# A minibinder against a Sedimenticola CheW-like protein

Target, a CheW-like domain-containing protein from Sedimenticola sp. (possibly a single domain): MTQANEIRAVLIPINSGLLLLPNASVAEIVGYLEPEGQVNSPDWLLGMVSWRGQEVPLVCFDSLIGKPPEKRGVRARIAICNAIGKNPPRPYIAMLAQSIPRLARVTEEVIEADPEPQELGEAVIEQVLVKGENAWIPDFDKVEPLVEMALSQTDG

Starting minibinder, 65 residues: QDLEGLSPEELRKELRRRQLQRIVKAFSKHGKGEEFQVSEEDKKKEGETDEETMARLFGPNWKNQ

The predicted pose of the binder on its target:
């Protein structure tokens, strides 16, 4: 039985858990594309990938929140996400998926509060458990400026 | 808004409700507040498998290169 407050979302696997995003936030999921690295970029900004004739910055969210990333396996994917800022300088930001994303139907029965809340970095709105799995909701209002600041400091 | 006087079960329900509200607010930034309304694309998924839905929403290469 579907609940009235169901949210349709996609779970994007990362090394430290899952990214939880609404379906509307993701424009496309594609196979891993090797990014063009940037000089002096932070570890979490893997570089630029070419997608549909556009250069899209690829973010490793594990590194962005201070967690160790793992080597990418053969199942790595890239989730091309819509920028949401008021006047975003770029329409898209890509997120590294360490494996194949999957659908989620988010309801009150599926989501649990973390019993030991922790200080969240600025790039995370909320950390939840989805059927017992750790999931982060990224804060694109923070991620977008971090990406732009990092790009402005590269020599590219 | 005050959590005093709630039973353990009532407290758990209220905290879950507040967390869901925060998640909806976060998704409203991404999805323009449409998570509680079924879009026409979502309505076409009756009988659709999850794999078919993923390909329809996110492109044919979501699982393979």
């Amino acid at each position: 039985m579907t609940q009235a407050n169901e949210i349709r979302a996609v779970l994007i696997p990362i090394n430290s858990g899952l990214l939880l995003l609404p379906n509307a936030s993701v424009a496309e999921i594609v196979g891993y594309l090797e990014p063009e690295g940037q000089v002096n970029s932070p570890d979490w900004l893997l570089g630029m990938v070419s997608w549909r004739g556009q250069e899209v910055p690829l973010v490793c969210f594990d590194s962005l929140i201070g967690k160790p990333p793992e080597k990418r396996g053969v199942r790595a994917r890239i989730a091309i996400c819509n920028a949401i800022g008021k006047n975003p300088p770029r329409p898209y930001i890509a997120m590294l998926a360490q494996s194949i994303p999957r659908l989620a139907r988010v309801t009150e029965e599926v989501i649990e509060a973390d019993p030991e809340p922790q200080e969240l970095g600025e790039a995370v709105i909320e950390q939840v458990l989805v059927k017992g799995e750790n999931a982060w909701i990224p804060d694109f209002d923070k991620v977008e400026p971090l990406v732009e600041m990092a790009l402005s400091q590269t020599d590219g | 808004q005050d959590l005093e006087g709630l039973s353990p079960e009532e407290l758990r329900k209220e905290l879950r409700r507040r967390q869901l509200q925060r998640i909806v607010k976060a998704f409203s930034k991404h999805g323009k507040g449409e998570e509680f309304q079924v879009s026409e694309e979502d309505k076409k998924k009756e009988g659709e498998t999850d794999e078919e839905t993923m390909a329809r929403l996110f492109g044919p290469n979501w699982k393979n290169q």

The binder's helix 1 lay across a largely hydrophobic target surface that included Ile7, Pro22, Ile111 and Ile137, bordered by the acidic Glu108, Glu126 and Asp141. A loop passed the target's N-terminal segment, and helix 2 and the tail reached target Val10, Ile29 and Leu103. All structures and outcomes here are model predictions, plausible but untested by experiment.

Each trial applied swaps to the binder's baseline, the best design so far.

## The two helices and their connecting loop

Trial 1 combined F27Q, D50A and F58N, for a predicted loss. No reliable pose emerged. Binder Phe27 had rested against target Ile7, Leu21 and Ile137, and Phe58 against target Val10 and Ile29. Polar amides probably covered those greasy patches poorly.

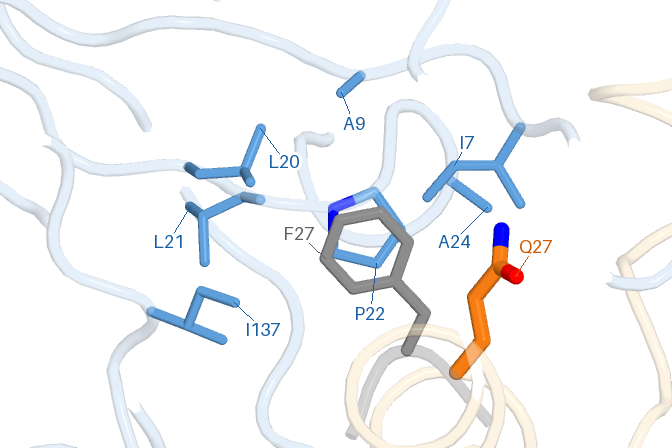
F27Q near target Ile7, Leu21, Pro22 and Ile137, with the old side chain gray, the new one orange and target residues blue. Only one of the repeated predictions is pictured each time, with dashes for its possible hydrogen bonds; the text counts only contacts that most of the models share.

In trial 2, R22H, F36L, D50S and K63R were predicted to be harmful. The model could not place this variant with confidence. Binder Arg22 had formed a salt bridge with target Glu126, which a shorter, mostly neutral histidine would struggle to keep. The loop also gave up the ring that had touched target Asn5 and Ile7.

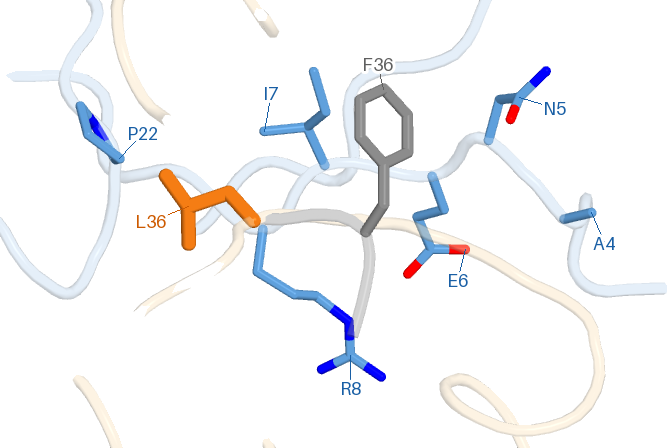
F36L, overlaid on the baseline pose, near target Asn5, Ile7 and Arg8.

With V24W and D50N in trial 3, the modelled interface deteriorated. Binder Val24 had sat against target Ile7, where tryptophan may have been too bulky, though no dependable pose was available to show it.

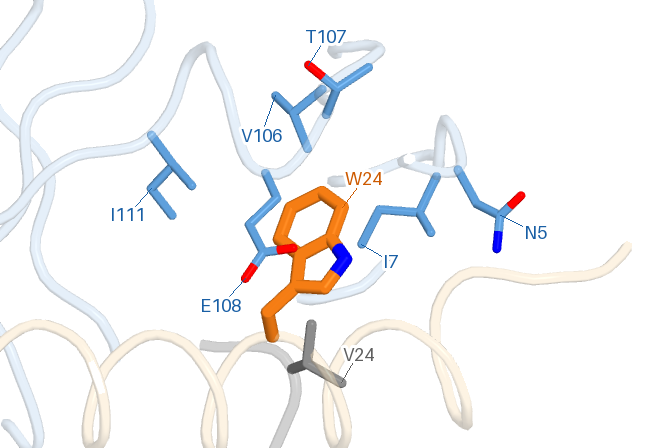
V24W near target Asn5, Ile7 and Ile111.

Trial 4, R16Q with L57I, was expected to hurt. Binder Arg16 had only grazed target Glu108, and Leu57 had leaned on target Asn23. These modest contacts did not explain why the placement became uncertain.

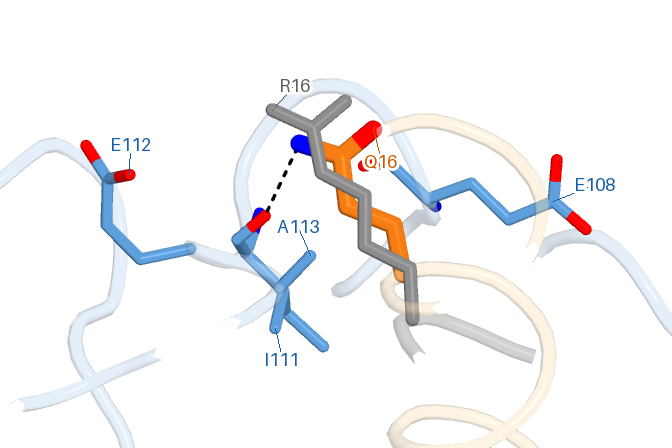
R16Q near target Glu108, Ile111 and Glu112.

The swaps of trial 5, R22G, K29R and L57T, were predicted to destabilize the complex. Its pose was also unresolved. Arginine could in principle preserve binder Lys29's pairing with target Asp141, but glycine removed the charge facing target Glu126, and both glycine and threonine tend to weaken helices.

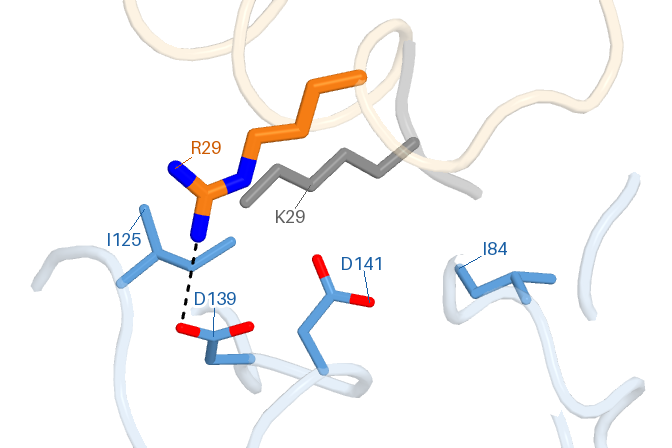
K29R near target Ile125, Asp139 and Asp141.

## The face of helix 1 and its flanking contacts

Trial 6 introduced L20F, H30F, F36Y and K44P, for a large predicted gain. Binder Leu20 had packed only against target Glu108, whereas Phe20 spread across target Ala4 to Ile7, Val106 to Glu108, and Ile111. Binder Phe30 gave up histidine's hydrogen bonds to target Ser25 and the Pro138 backbone, kept Pro22 and Phe140, and added Leu21 and Ile137.

In the binder's loop, Tyr36 kept target Ile7 and gained a hydrogen bond to the backbone of target Arg8, a residue that the previously unengaged position 44 now brushed. Broader hydrophobic coverage plausibly helped, but no swap was tested alone. All four entered the baseline.

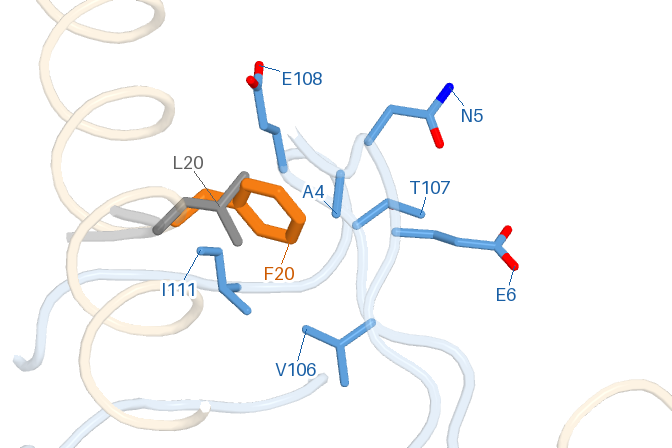
L20F near target Ala4, Asn5, Val106, Glu108 and Ile111.

In trial 7, R17Q, K29R, D50Y and Q65T were expected to hurt greatly. Binder Gln17 still touched target Glu108, though without a complementary charge, and Arg29 kept the salt bridges to target Asp139 and Asp141. Binder Tyr50 even gained a hydrogen bond to the target's Leu103 backbone. However, binder Thr65 made no lasting contact, and Tyr36, Met54 and Leu57 each lost packing, suggesting a widespread loosening.

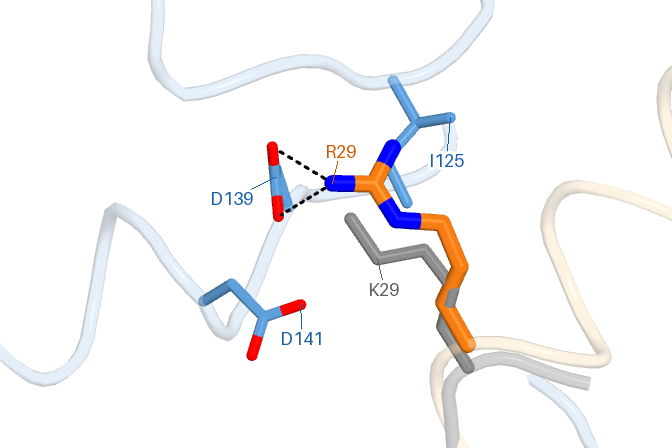
K29R beside target Ile125, Asp139 and Asp141.

The modelled interface deteriorated sharply in trial 8, with R16H, R22N, I23T and F58I. Binder His16 found new backbone hydrogen bonds, but Asn22 lost the salt bridge to target Glu126, and Thr23 let go of target Ile7 and Val128. Binder Ile58 kept none of phenylalanine's contacts, including the backbone hydrogen bond with target Ile29, so hydrophobicity alone seemed insufficient there. The pose shifted, and binder Tyr36 and Val38 lost contacts.

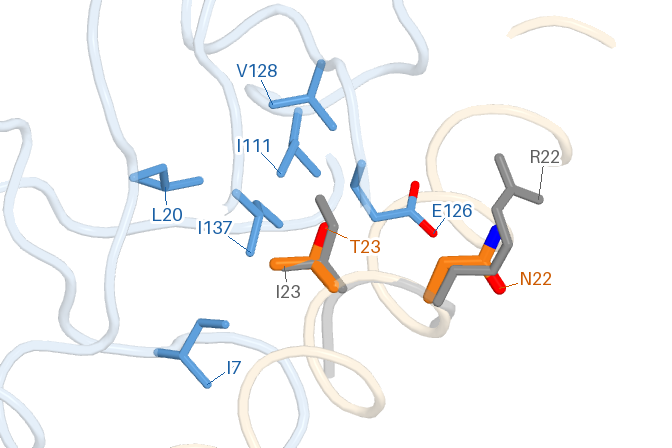
I23T and R22N near target Ile7, Ile111, Glu126, Val128 and Ile137.

Trial 9 brought K29H, Y36L and F58T, and a large predicted loss. No convincing pose remained. The swaps withdrew the charge facing target Asp139 and Asp141, the hydroxyl that probably bonded to target Arg8's backbone, and the ring against target Val10 and Ile29.

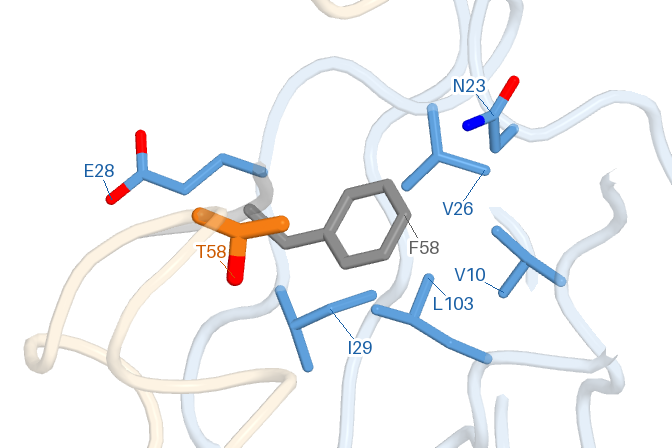
F58T near target Val10, Val26 and Ile29.

I23E, V38M and D42N, in trial 10, were predicted to be very harmful. The binder adopted a different pose. Its Glu23 touched target Ile7 and Pro22, leaving the Ile111, Val128 and Ile137 that isoleucine had covered, perhaps because burying a carboxylate there was costly. Binder Met38 moved from target Glu6 and Arg8 to Ile7, while Asn42 lost target Arg8 and Asn23.

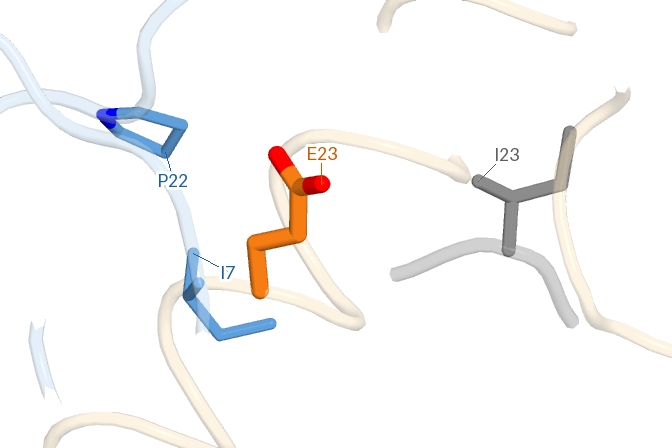
I23E near target Ile7 and Pro22, with the old binder overlaid on the new pose.

In trial 11, F20N and F30I were predicted to strongly destabilize the complex. The binder had no well-defined position. Smaller side chains probably could not replace its rings against target Ile7 and Ile111 at one end and Pro22 and Phe140 at the other, although their separate effects were unknown.

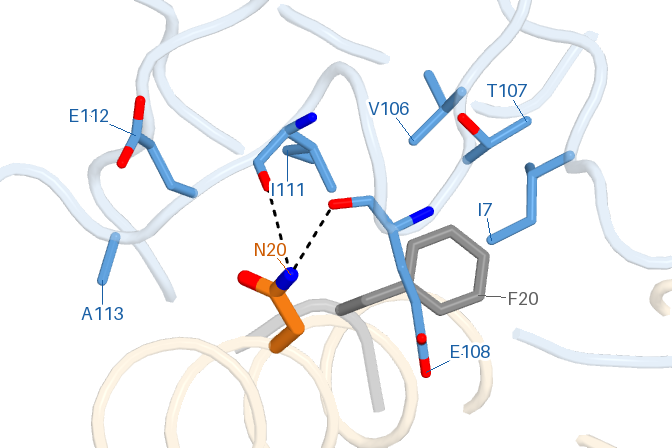
F20N near target Ile7, Val106, Glu108 and Ile111.

A large predicted loss followed R22N, F30D, K32Y and D42R in trial 12. The pose was uncertain, but the baseline suggested several mismatches. Binder Asp30 would bring charge to target Pro22 and Phe140, Arg42 would face the like-charged target Arg8, and Asn22 could not form a salt bridge with target Glu126.

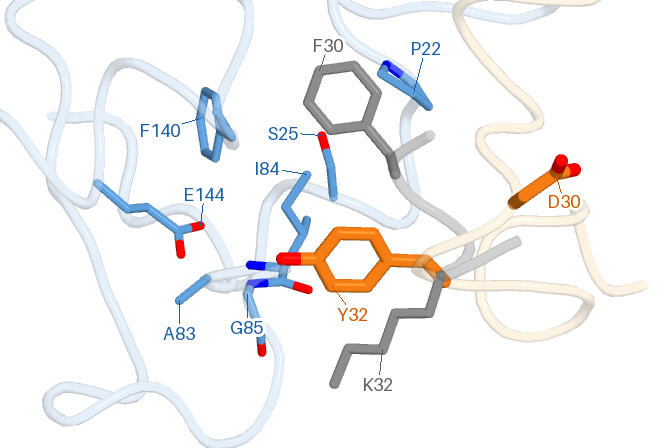
F30D and K32Y, overlaid on the baseline pose, near target Pro22, Ile84 and Phe140.

## Helix 1 along target residues 108 to 137

Trial 13, with R17D, A26L and N64H, was predicted to be harmful. Binder Asp17 put a negative charge close to target Glu108, a likely source of repulsion. The larger binder Leu26 kept target Ile125 but traded Ile137 for Glu126, while binder Gln19 and Ile23 slipped off target Ile111. Position 64 still only skimmed target Arg77.

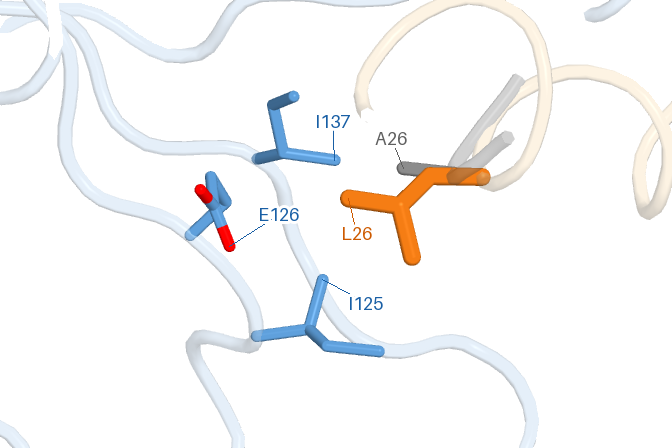
A26L near target Ile125, Glu126 and Ile137.

For trial 14, R16L, F20H and D50L were expected to hurt badly. No trustworthy pose was found. Binder Arg16 had hydrogen-bonded to the target's Glu109 backbone, which a leucine side chain cannot do. Histidine kept a ring at position 20, but a smaller, more polar one that presumably suited target Ile7 and Ile111 less well.

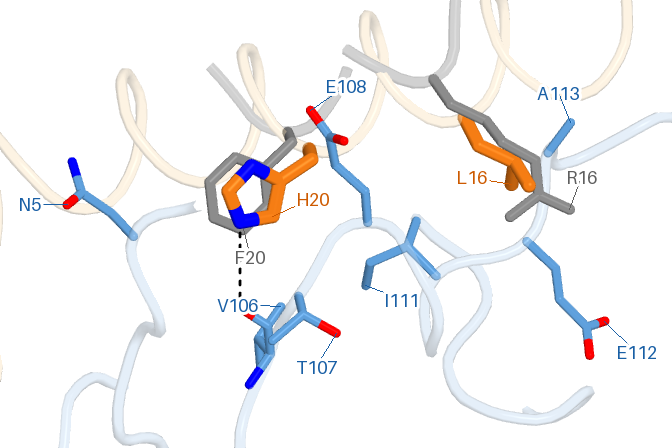
F20H and R16L near target Val106, Glu108, Ile111 and Glu112.

With Q19A and E34K in trial 15, the modelled interface improved. Binder Gln19 had packed against target Ile111, Ala113 and Val128, whereas Ala19 touched Ile111 to Ala113 only lightly. Neither residue at position 34 made a steady contact, so the contacts did not explain the result. Alanine may have favored the helix, or lysine may have suited the acidic target. Both swaps were kept.

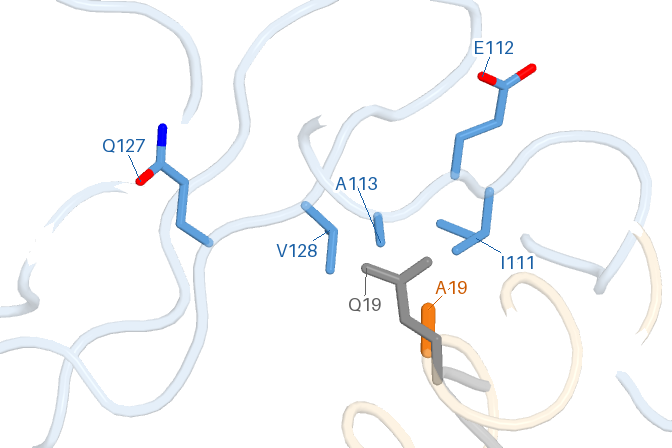
Q19A near target Ile111, Glu112, Ala113 and Val128.

In trial 16, I23A, G31N and D42E were predicted to be helpful. Binder Ala23 only grazed target Ile7, Ile111 and Ile137, where isoleucine had packed, and position 31 stayed unengaged. The longer binder Glu42 kept target Arg8 and reached target Asn23. Binder Ala19 settled against target Glu112 and Gln37 bonded to the target's Thr2 backbone, although binder Phe30, Lys32 and Trp62 each lost a contact. Position 23 apparently did not need bulk, so the earlier threonine and glutamate may instead have been too polar. All three swaps were kept.

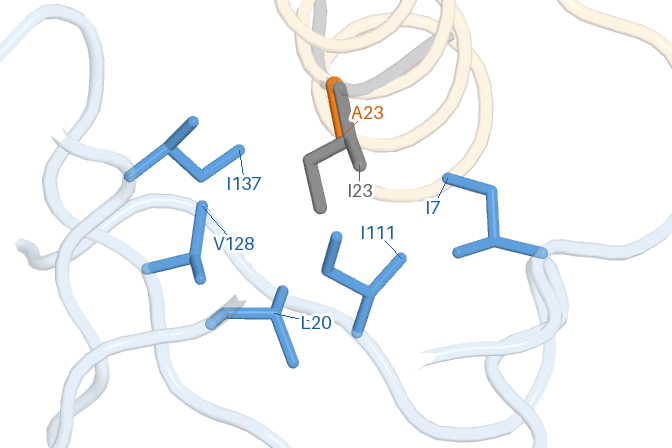
I23A near target Ile7, Leu20, Ile111, Val128 and Ile137.

## The whole interface

The design from trial 16 was the best overall, a large predicted gain over the start with a confidently modelled interface. It carried Q19A, L20F, I23A, H30F, G31N, E34K, F36Y, D42E and K44P.

Final minibinder: QDLEGLSPEELRKELRRRAFQRAVKAFSKFNKGKEYQVSEEEKPKEGETDEETMARLFGPNWKNQ

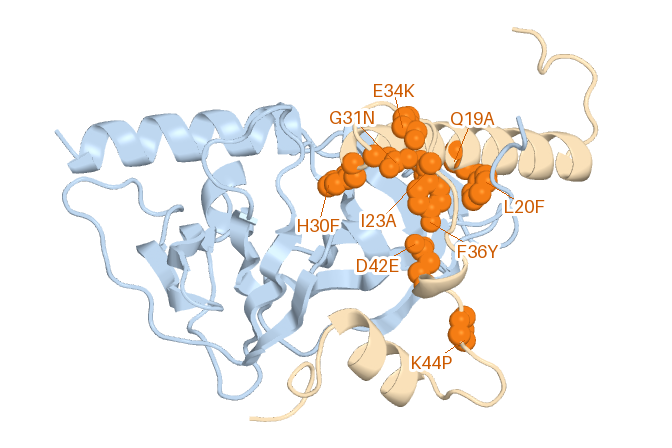
The final complex, with the target pale blue, the binder pale orange and side chains that differ from the start as orange spheres.

Every trial changed several positions, so individual preferences remained inferences. The predictions favored phenylalanine at binder positions 20, 27 and 30, covering the target from Ile7 and Ile111 to Pro22 and Phe140, and at 58, against target Val10 and Ile29. Alanine sufficed between these rings and along the helix at 19, 23 and 26. In the loop, they favored Tyr36 and an acidic residue at 42, both near target Arg8.

At the rim, the predictions favored binder Arg16 near target Glu112, Arg17 near Glu108, Arg22 against Glu126, and Lys29 against Asp139 and Asp141. They disfavored designs that shrank the phenylalanines, put polar groups at position 23, added bulk at 24 or 26, or set like charges against target Glu108 or Arg8.